Antibody mutants against a bacterial helix-turn-helix protein

The target is a bacterial helix-turn-helix domain-containing protein: MNPRPLTDREQHLIDRYSYCQLGMTPQTFYAKWHVSQEAIAAICSRSTSTVRCWFRRGRSYRRPTAIDLRHLALMDFLLEHFEQMPPDLGTALCPPQQSKTEAQRRQKSIPP

The starting antibody Fv, with heavy and light chains each numbered sequentially: VH: EVQLVESGGGLVQPGGSLRLSCAASGFTFSYFIMNWVRQAPGKGLEWVGQIRSKADGGTTHYAESVKGRFTISRDDSKNSLYLQMNSLKTEDTAVYYCARQKPGSRHLAYWGQGTTVTVSS VL: DIVMTQTPLSLSVTPGQPASISCKSSQSVEAKYGLQYLNWVLQKPGQSPQRLIFEASKRASGVPDRFSGSGSGTDFTLKISRVEAEDVGVYYCMQTLELVTFGQGTKLEIK

The two are predicted to dock like this:
């Protein structure tokens, strides 16, 4: 079965995403949103120790990857526009998961 | 739908007191910074003060023209913002707006319709 | 306090023609790493203010692309490429770096 053709709008979105060099530094993200380094680590799927190195100076500094910068730029967009998005966006992207200690699982809400 | 509705305006004599309320709905009130902005008849917009979210310390800040006379408070359980105005002066005559300020980008995207305060003898 | 100064304070424009409003701040409204806490709002006659531009150049949802913002630091400009009758009202620049301060407003009228 052949892949379906993209609509012009779908193709435009892919081209924009691919060529726009989408990225936001951890410094800019922190200055704007003032979230913890633990939150930044969660956004980027990195350890907290890795994220701490992004804020160090000198030889202790570690540069975030292009992928890290992209995660921060996407989260900046989501945090800015979530009220104009479907209210079930979080559940649609990440359905509830079962864990060994499901009773300890806490529901986290994103403000509207 | 995000809504902000001011109430409590009216006619008051100089030296008097008045309490304004802003009822919020359609969003998580506790997340946002809330502002009071006023507009005297025929004049421009003037910031009165703000109250930050509880998570950001819940601090209040005031324009110099109202400091010591006005007190801003919020009740997150009632989705309500308040402005207590004491020692009112004729120059406090204005339409008073509440405005929601988003953390991070800090823009004031949502405004109420305003409530009118008239201070005259 | 950061003082915001708008020019002109009044502007009369033929429909279809461009308009430009300048806003200058007494201190930089740039946060660390280039964030510009400069906003533009429009108050149409008899209405509450509405957001047009935030972060100096970002259009709010539903704002036509004939509106654009530019500038950095202390000097900012709002441009309307082609003024329409619905654009009448008072335009305010507003800084949100240190609390909130408004410019004096620019009244736009159609001649």
């Amino acid at each position: 079965m052949n892949p379906r053709p993209l609509t012009d709008r779908e193709q435009h979105l892919i081209d924009r995403y691919s060529y726009c060099q989408l990225g936001m530094t951890p410094q800019t993200f922190y200055a704007k949103w003032h979230v913890s380094q633990e939150a930044i680590a969660a956004i980027c799927s990195r350890s907290t120790s890795t994220v701490r190195c992004w804020f160090r100076r000198g030889r202790s500094y570690r540069r975030p990857t292009a992928i890290d910068l992209r995660h921060l730029a996407l989260m900046d967009f989501l945090l800015e526009h979530f009220e104009q998005m479907p209210p079930d966006l979080g559940t649609a992207l990440c359905p509830p998961q079962q864990s060994k200690t499901e009773a300890q699982r806490r529901q986290k809400s994103i403000p509207p | 739908e995000v809504q902000l509705v001011e109430s409590g305006g009216g006619l008051v004599q100089p030296g008097g007191s008045l309490r304004l309320s802003c009822a919020a709905s359609g969003f998580t009130f506790s997340y946002f910074i809330m502002n009071w902005v006023r507009q005297a008849p025929g004049k421009g917009l003037e910031w009165v003060g703000q109250i930050r979210s509880k998570a950001d310390g819940g601090t209040t800040h005031y324009a110099e023209s109202v400091k010591g006379r006005f007190t801003i408070s919020r009740d997150d359980s009632k989705n309500s913002l308040y402005l207590q105005m004491n020692s009112l002066k004729t120059e406090d005559t204005a339409v008073y707006y509440c405005a929601r300020q988003k953390p991070g980008s800090r823009h004031l995207a949502y405004w109420g319709q305003g409530t009118t305060v008239t201070v005259s003898s | 306090d950061i003082v915001m100064t708008q020019t002109p304070l009044s502007l009369s424009v033929t429909p279809g023609q461009p308009a430009s409003i300048s806003c200058k701040s007494s201190q930089s409204v740039e946060a660390k790493y280039g964030l510009q806490y400069l906003n533009w709002v429009l108050q149409k006659p008899g209405q509450s203010p509405q957001r047009l531009i935030f972060e100096a150049s970002k259009r709010a949802s539903g704002v036509p692309d004939r509106f654009s913002g530019s500038g950095s630091g202390t000097d900012f400009t709002l441009k309307i490429s082609r003024v329409e009758a619905e654009d009448v009202g008072v335009y305010y620049c507003m800084q949100t770096l240190e609390l909130v301060t408004f410019g004096q407003g620019t009244k736009l009228e159609i001649k």

All structures and binding outcomes described here are computed predictions, not measurements.

What happens when heavy threonine 28, in CDR-H1, is changed to valine? The mutant ranks about level with the starting design, which remains the parent, the design on which the next mutation is made. Neither residue makes steady contact with the target, so exchanging a hydroxyl for a methyl group probably matters little.

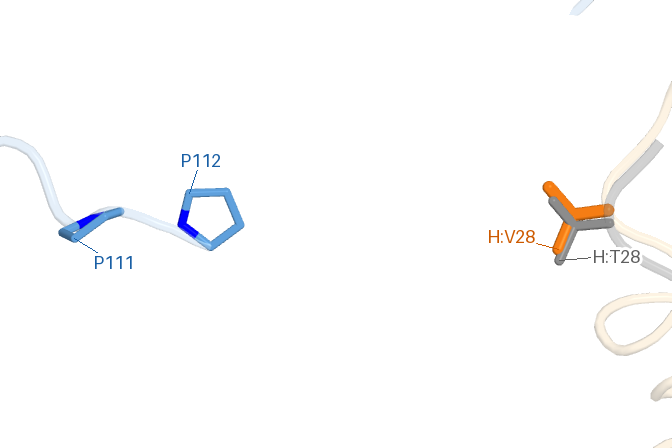
Heavy threonine 28 (gray) to valine (orange), with target Pro111 and Pro112 (blue). Here and below, any dashes link polar atoms that lie close in one sampled model; a bond that most other predictions lack is treated as absent in the text.

How does heavy threonine 28 to arginine fare? Predicted binding is essentially unchanged, and the parent stays. Even this long, positively charged side chain finds no lasting partner on the target.

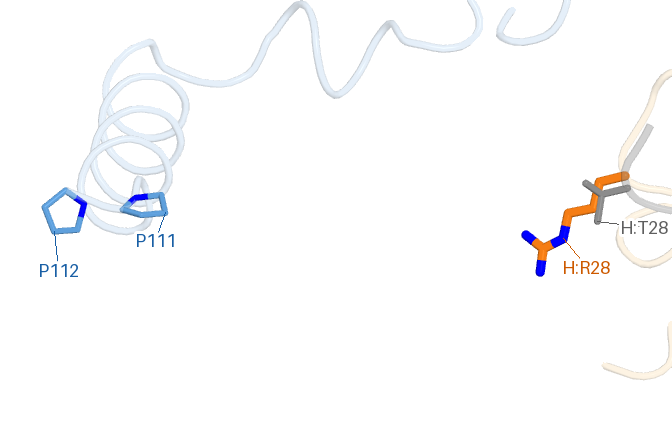
Heavy threonine 28 to arginine, with target Pro111 and Pro112.

What about heavy threonine 28 to leucine? It also ranks alongside the parent and is set aside. Leucine forms no stable contact, and although heavy Lys102 stops resting against target Trp33, no cost is apparent. Position 28 seems to lie outside the working interface.

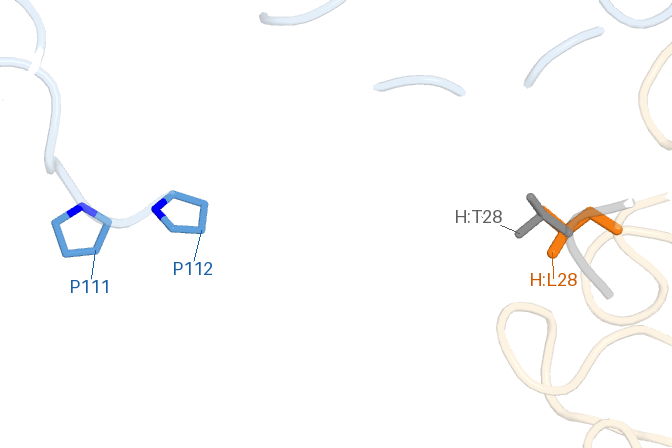
Heavy threonine 28 to leucine, with target Pro111 and Pro112.

What does heavy lysine 102 to asparagine do in CDR-H3? It is predicted to improve binding, and this mutant becomes the parent. Lysine lies against target Trp33 and Glu80 and hydrogen-bonds to the backbone of target Leu79, whereas asparagine hydrogen-bonds to Glu80.

Other heavy residues adjust: Pro103 settles against target Trp33, Val2 meets target Glu83, and the Ser105 backbone gains a hydrogen bond to target Glu80 as His107 loses its own. A short, neutral amide may let the loop fit more closely around that glutamate.

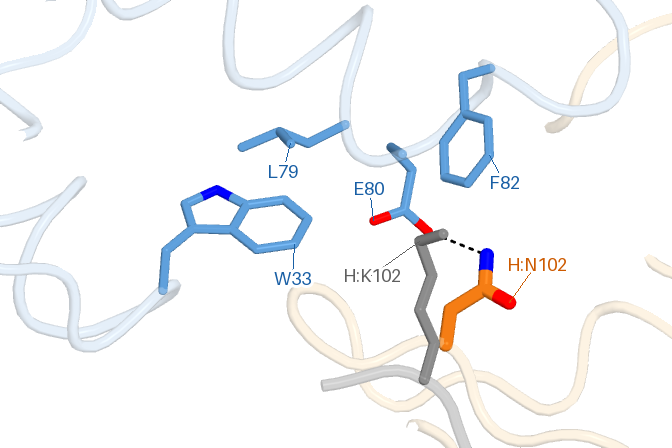
Heavy lysine 102 to asparagine, with target Trp33, Leu79, Glu80 and Phe82.

What follows from heavy glycine 104 to serine, in the same loop? The mutant ranks far lower and is dropped. Glycine only grazes target Lys32, Trp33 and Glu80, and with serine the complex cannot be modelled reliably. Contacts therefore offer no explanation, but the loop may need glycine's small size or its unusual backbone freedom.

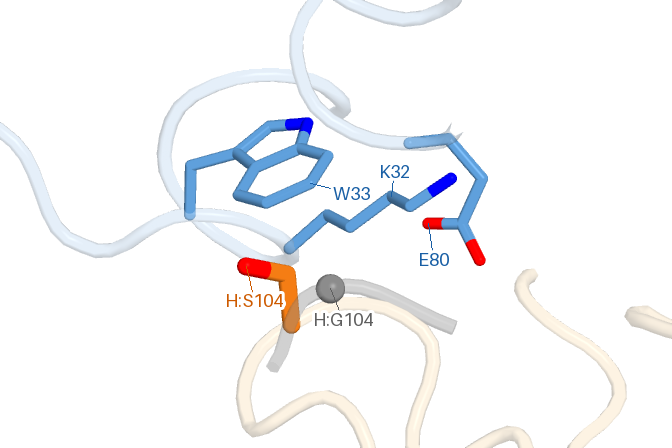
Heavy glycine 104 to serine, laid onto the parent's pose, with target Lys32, Trp33 and Glu80.

How does the neighboring mutation, heavy serine 105 to tyrosine, compare? It is predicted to impair binding severely, so serine stays. In the parent, Ser105 hydrogen-bonds to target Glu80 through both side chain and backbone, while the mutant has no dependable placement. Tyrosine carries its hydroxyl at the end of a bulky ring, probably too far out to do the same job.

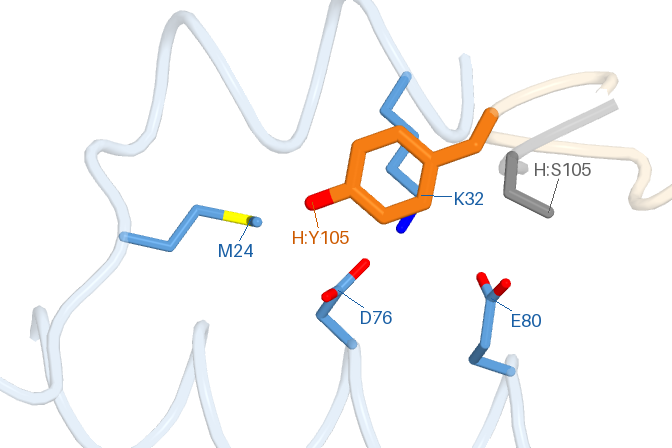
Heavy serine 105 to tyrosine, with target Met24, Lys32, Asp76 and Glu80.

What is the effect of light leucine 35 to tryptophan, in CDR-L1? This mutant ranks much lower than the parent and is not kept. Leucine nestles against Thr28, Ala31 and Lys32 on a target helix. With tryptophan the binding arrangement is uncertain, so it is only an inference that the large, rigid ring overfills the space.

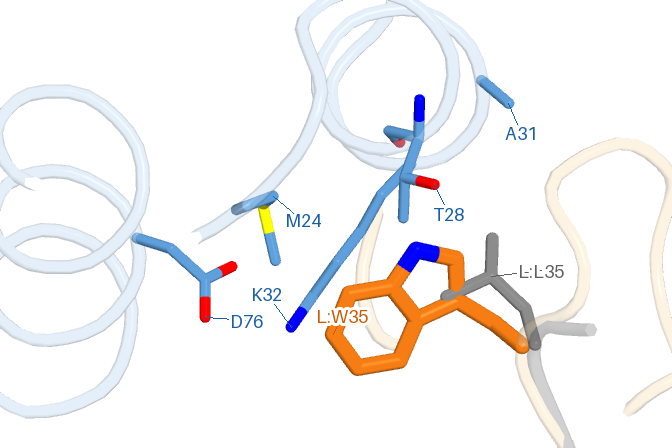
Light leucine 35 to tryptophan, laid onto the parent's pose, with target Thr28, Ala31 and Lys32.

Where does heavy histidine 107 to serine, in CDR-H3, rank? It ranks higher and becomes the parent. The histidine has no steady target contact by this stage, and serine merely brushes target Glu80.

The more telling change is at light Arg51, which leaves target Gln84 and forms a salt bridge with Glu80. Removing the histidine ring may make room for this pairing. That apparently outweighs two losses: the heavy Ser105 backbone bond to target Glu80, and the packing of light Glu55 against target Lys32.

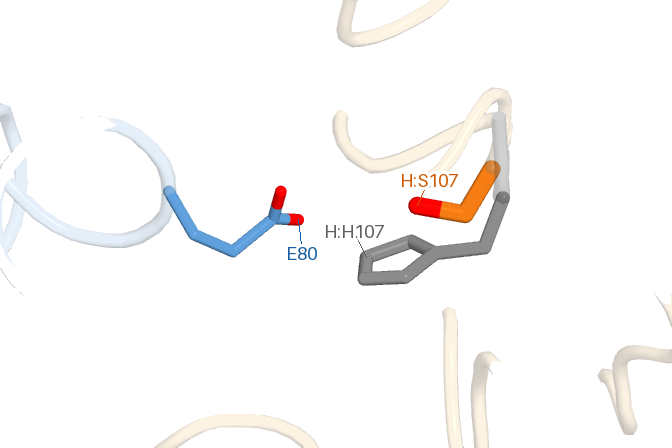
Heavy histidine 107 to serine, with target Glu80.

What comes of light serine 61 to leucine, in CDR-L2? The mutation is predicted to boost binding and is carried forward. Serine hardly reaches target His81 and Gln84, but leucine packs against both and against target Phe77. A larger nonpolar side chain plausibly suits this helical patch because it can cover aromatic surface that serine leaves open.

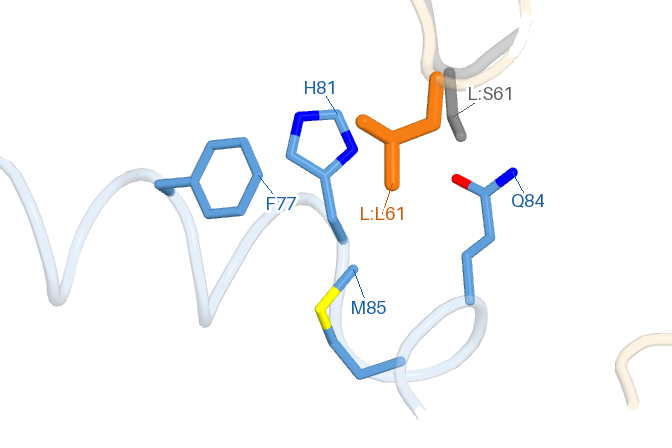
Light serine 61 to leucine, with target Phe77, His81, Gln84 and Met85.

How does the design respond to light tyrosine 33 to alanine, in CDR-L1? Its rank hardly moves, and the parent keeps tyrosine. The ring spans target Gln27, Thr28 and Ala31, while alanine reaches only Thr28. Meanwhile light Leu35 gains contact with target Ala31, and light Glu55 packs against target Lys32, which may make up for the missing ring.

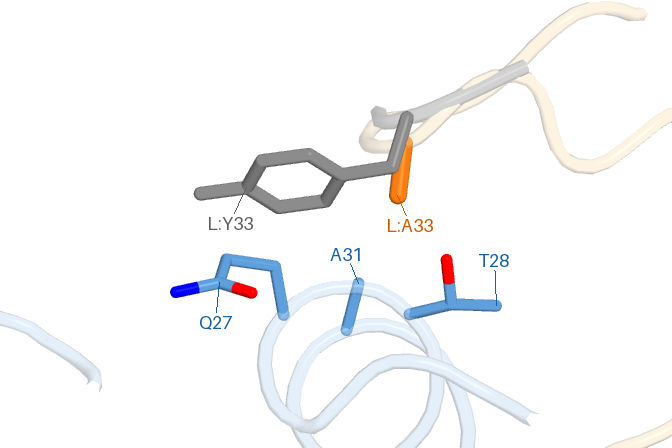
Light tyrosine 33 to alanine, with the parent laid onto the mutant's pose beside target Gln27, Thr28 and Ala31.

What does the framework mutation light phenylalanine 54 to arginine do? It is predicted to diminish binding and is left behind. Phenylalanine lies against target Glu80 and His81. Arginine keeps only the Glu80 contact, without forming a salt bridge, and brings a positive charge near target Lys32.

Light Glu55 also ends up near the like-charged target Glu80, and light Leu61 loses target Phe77. Repulsion and lost packing seem to outweigh the gains, a heavy Ser105 backbone bond to target Glu80 and a light Leu35 contact with target Ala31.

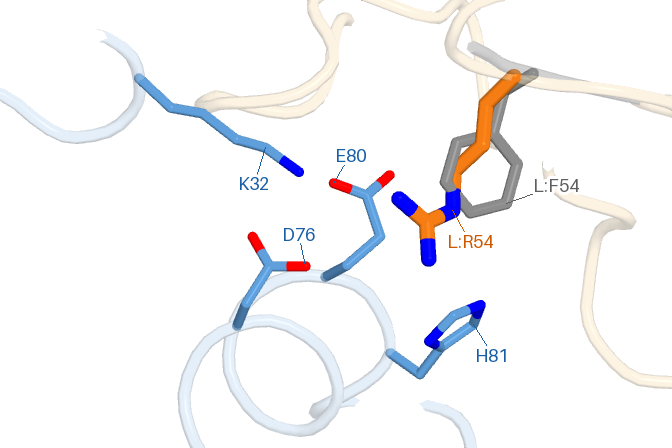
Light phenylalanine 54 to arginine, with target Lys32, Asp76, Glu80 and His81.

And heavy proline 103 to tryptophan, in CDR-H3? The mutant ranks about the same, so proline is retained. Both residues rest against target Trp33, and the larger ring finds no additional partner. Heavy Asn102 loses a hydrogen bond to the backbone of target Glu80, and light Arg59 comes near target Arg16, yet these changes have no evident net cost.

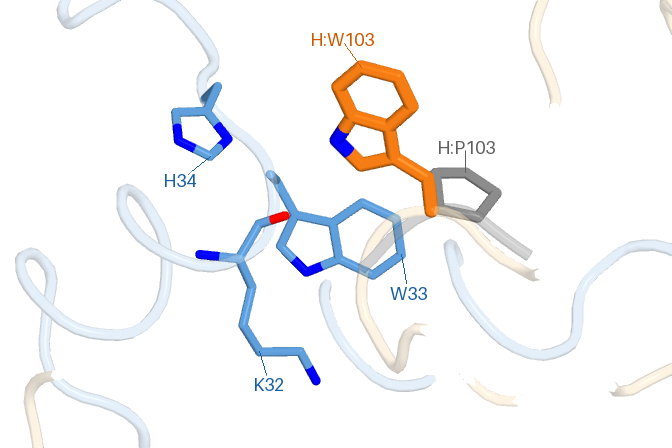
Heavy proline 103 to tryptophan, with target Lys32, Trp33 and His34.

How does heavy glycine 104 to asparagine turn out? It is predicted to diminish binding sharply, and glycine stays. In this parent, glycine just skims target Lys32 and Trp33, whereas the mutant cannot be placed with confidence. Since serine behaves the same way, even a modest side chain may crowd the interface or distort the loop.

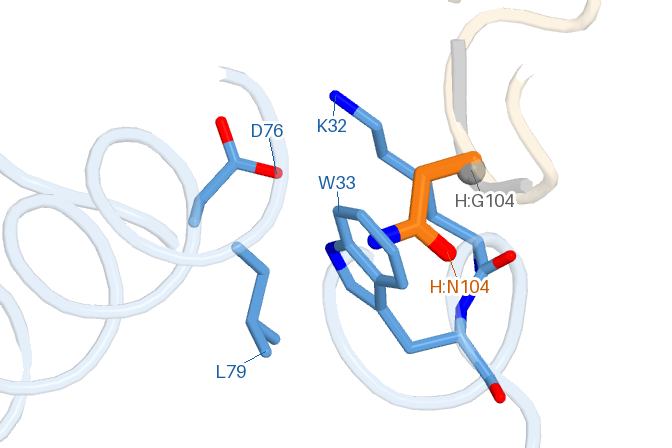
Heavy glycine 104 to asparagine, laid onto the parent's pose, with target Lys32, Trp33, Asp76 and Leu79.

What happens with heavy serine 105 to arginine? The mutant ranks far lower and is discarded. Serine hydrogen-bonds to target Glu80, and although arginine could in principle pair with that acid, no trustworthy arrangement emerges. As with tyrosine, size is a plausible obstacle, and a complementary charge does not appear to overcome it.

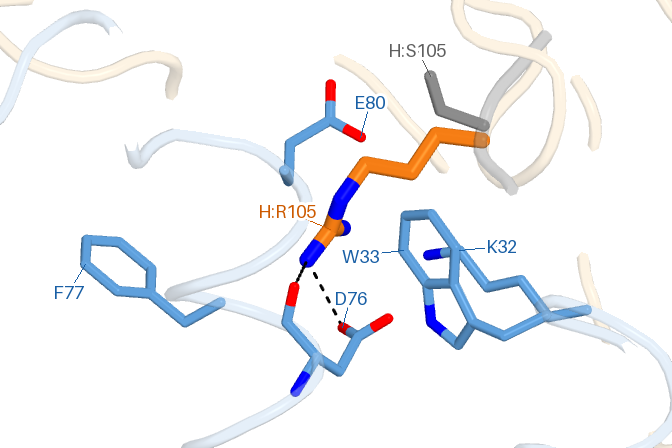
Heavy serine 105 to arginine, with target Lys32, Trp33, Asp76, Phe77 and Glu80.

What about heavy serine 105 to aspartate? It is predicted to impair binding greatly, leaving the parent in place. The hydrogen bond to target Glu80 gives way to a negative charge beside that glutamate. Glu80 also loses its hydrogen bond from heavy Asn102 and its salt bridge with light Arg51, pairing instead with light Lys58 and lying near light Glu55.

Aspartate is fairly small, so repulsion is the likelier cause here. Taken together, the mutants at position 105 suggest a need for a compact, neutral hydrogen-bond donor.

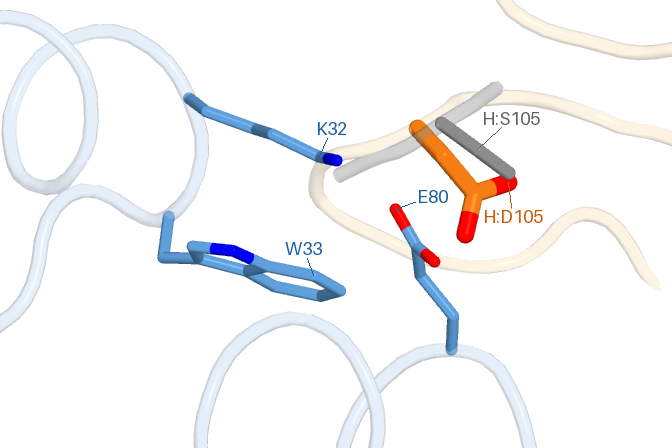
Heavy serine 105 to aspartate, with target Lys32, Trp33 and Glu80.

Where does light leucine 61 to aspartate stand? It ranks lower, and leucine is kept. Aspartate still touches target His81 and Gln84 and adds a hydrogen bond to His81, but it gives up target Phe77. Heavy Asn102 also loses its bond to the target Glu80 backbone, and light Leu35 parts from target Thr28. Both serine and aspartate miss Phe77, which suggests that covering this ring is leucine's advantage.

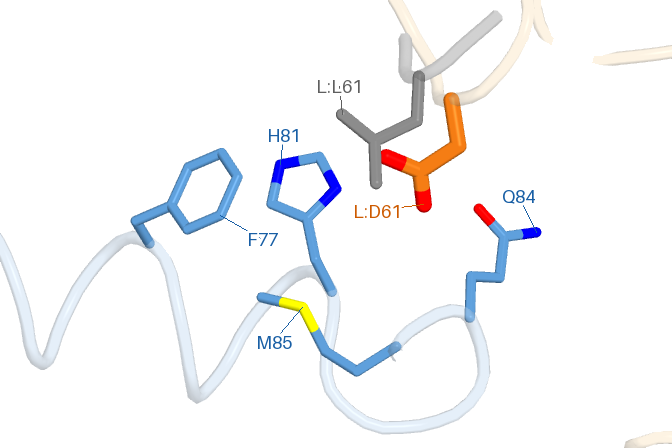
Light leucine 61 to aspartate, with target Phe77, His81, Gln84 and Met85.

What is the result of light tyrosine 37 to asparagine, in CDR-L1? Predicted binding stays much the same, and the parent is unchanged. Tyrosine makes only glancing contact with target Lys32 and asparagine makes none that persists, so there is probably little to lose.

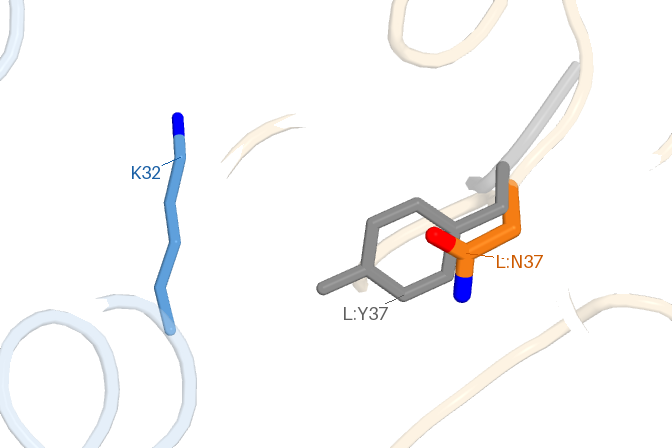
Light tyrosine 37 to asparagine, with target Lys32.

Which design comes out best overall? It combines heavy lysine 102 to asparagine, heavy histidine 107 to serine and light serine 61 to leucine. It ranks far higher than the starting design, and its interface is predicted with moderate confidence.

Its sequence is: VH: EVQLVESGGGLVQPGGSLRLSCAASGFTFSYFIMNWVRQAPGKGLEWVGQIRSKADGGTTHYAESVKGRFTISRDDSKNSLYLQMNSLKTEDTAVYYCARQNPGSRSLAYWGQGTTVTVSS VL: DIVMTQTPLSLSVTPGQPASISCKSSQSVEAKYGLQYLNWVLQKPGQSPQRLIFEASKRALGVPDRFSGSGSGTDFTLKISRVEAEDVGVYYCMQTLELVTFGQGTKLEIK

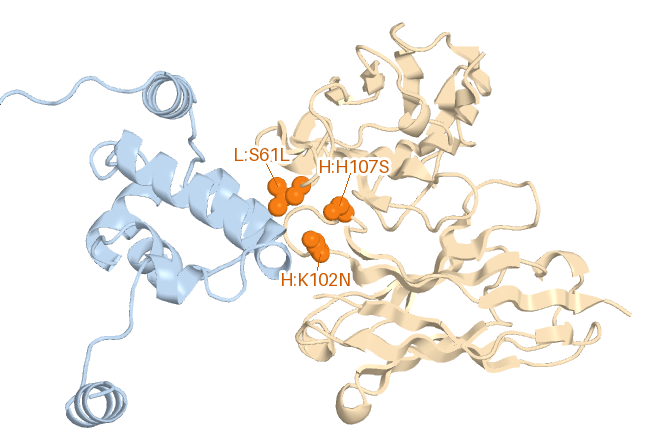
The whole final complex, with the target pale blue, the antibody pale orange and the side chains that differ from the start as orange spheres.

What does this target want from a binder? The predictions favor surrounding target Glu80 with compact, neutral hydrogen-bond donors, heavy Asn102 and Ser105, and a salt bridge from light Arg51, apparently helped by a small residue at heavy 107. Further charge pairs join heavy Arg100 to target Glu83, light Glu55 to target Lys32, and light Lys58 to target Asp76, although Lys58 also sits near the like-charged Lys32.

Around this polar center, they favor nonpolar packing: light Leu61 on target Phe77, His81 and Gln84, light Phe54 on target Glu80 and His81, and light Leu35 on target Thr28 and Lys32. Heavy 103 and light 33 also touch the target but tolerate the changes tried, as do the more peripheral heavy 28 and light 37.

The predictions argue against replacing heavy Gly104, adding bulk or charge at heavy 105, and placing tryptophan at light 35, arginine at light 54 or aspartate at light 61.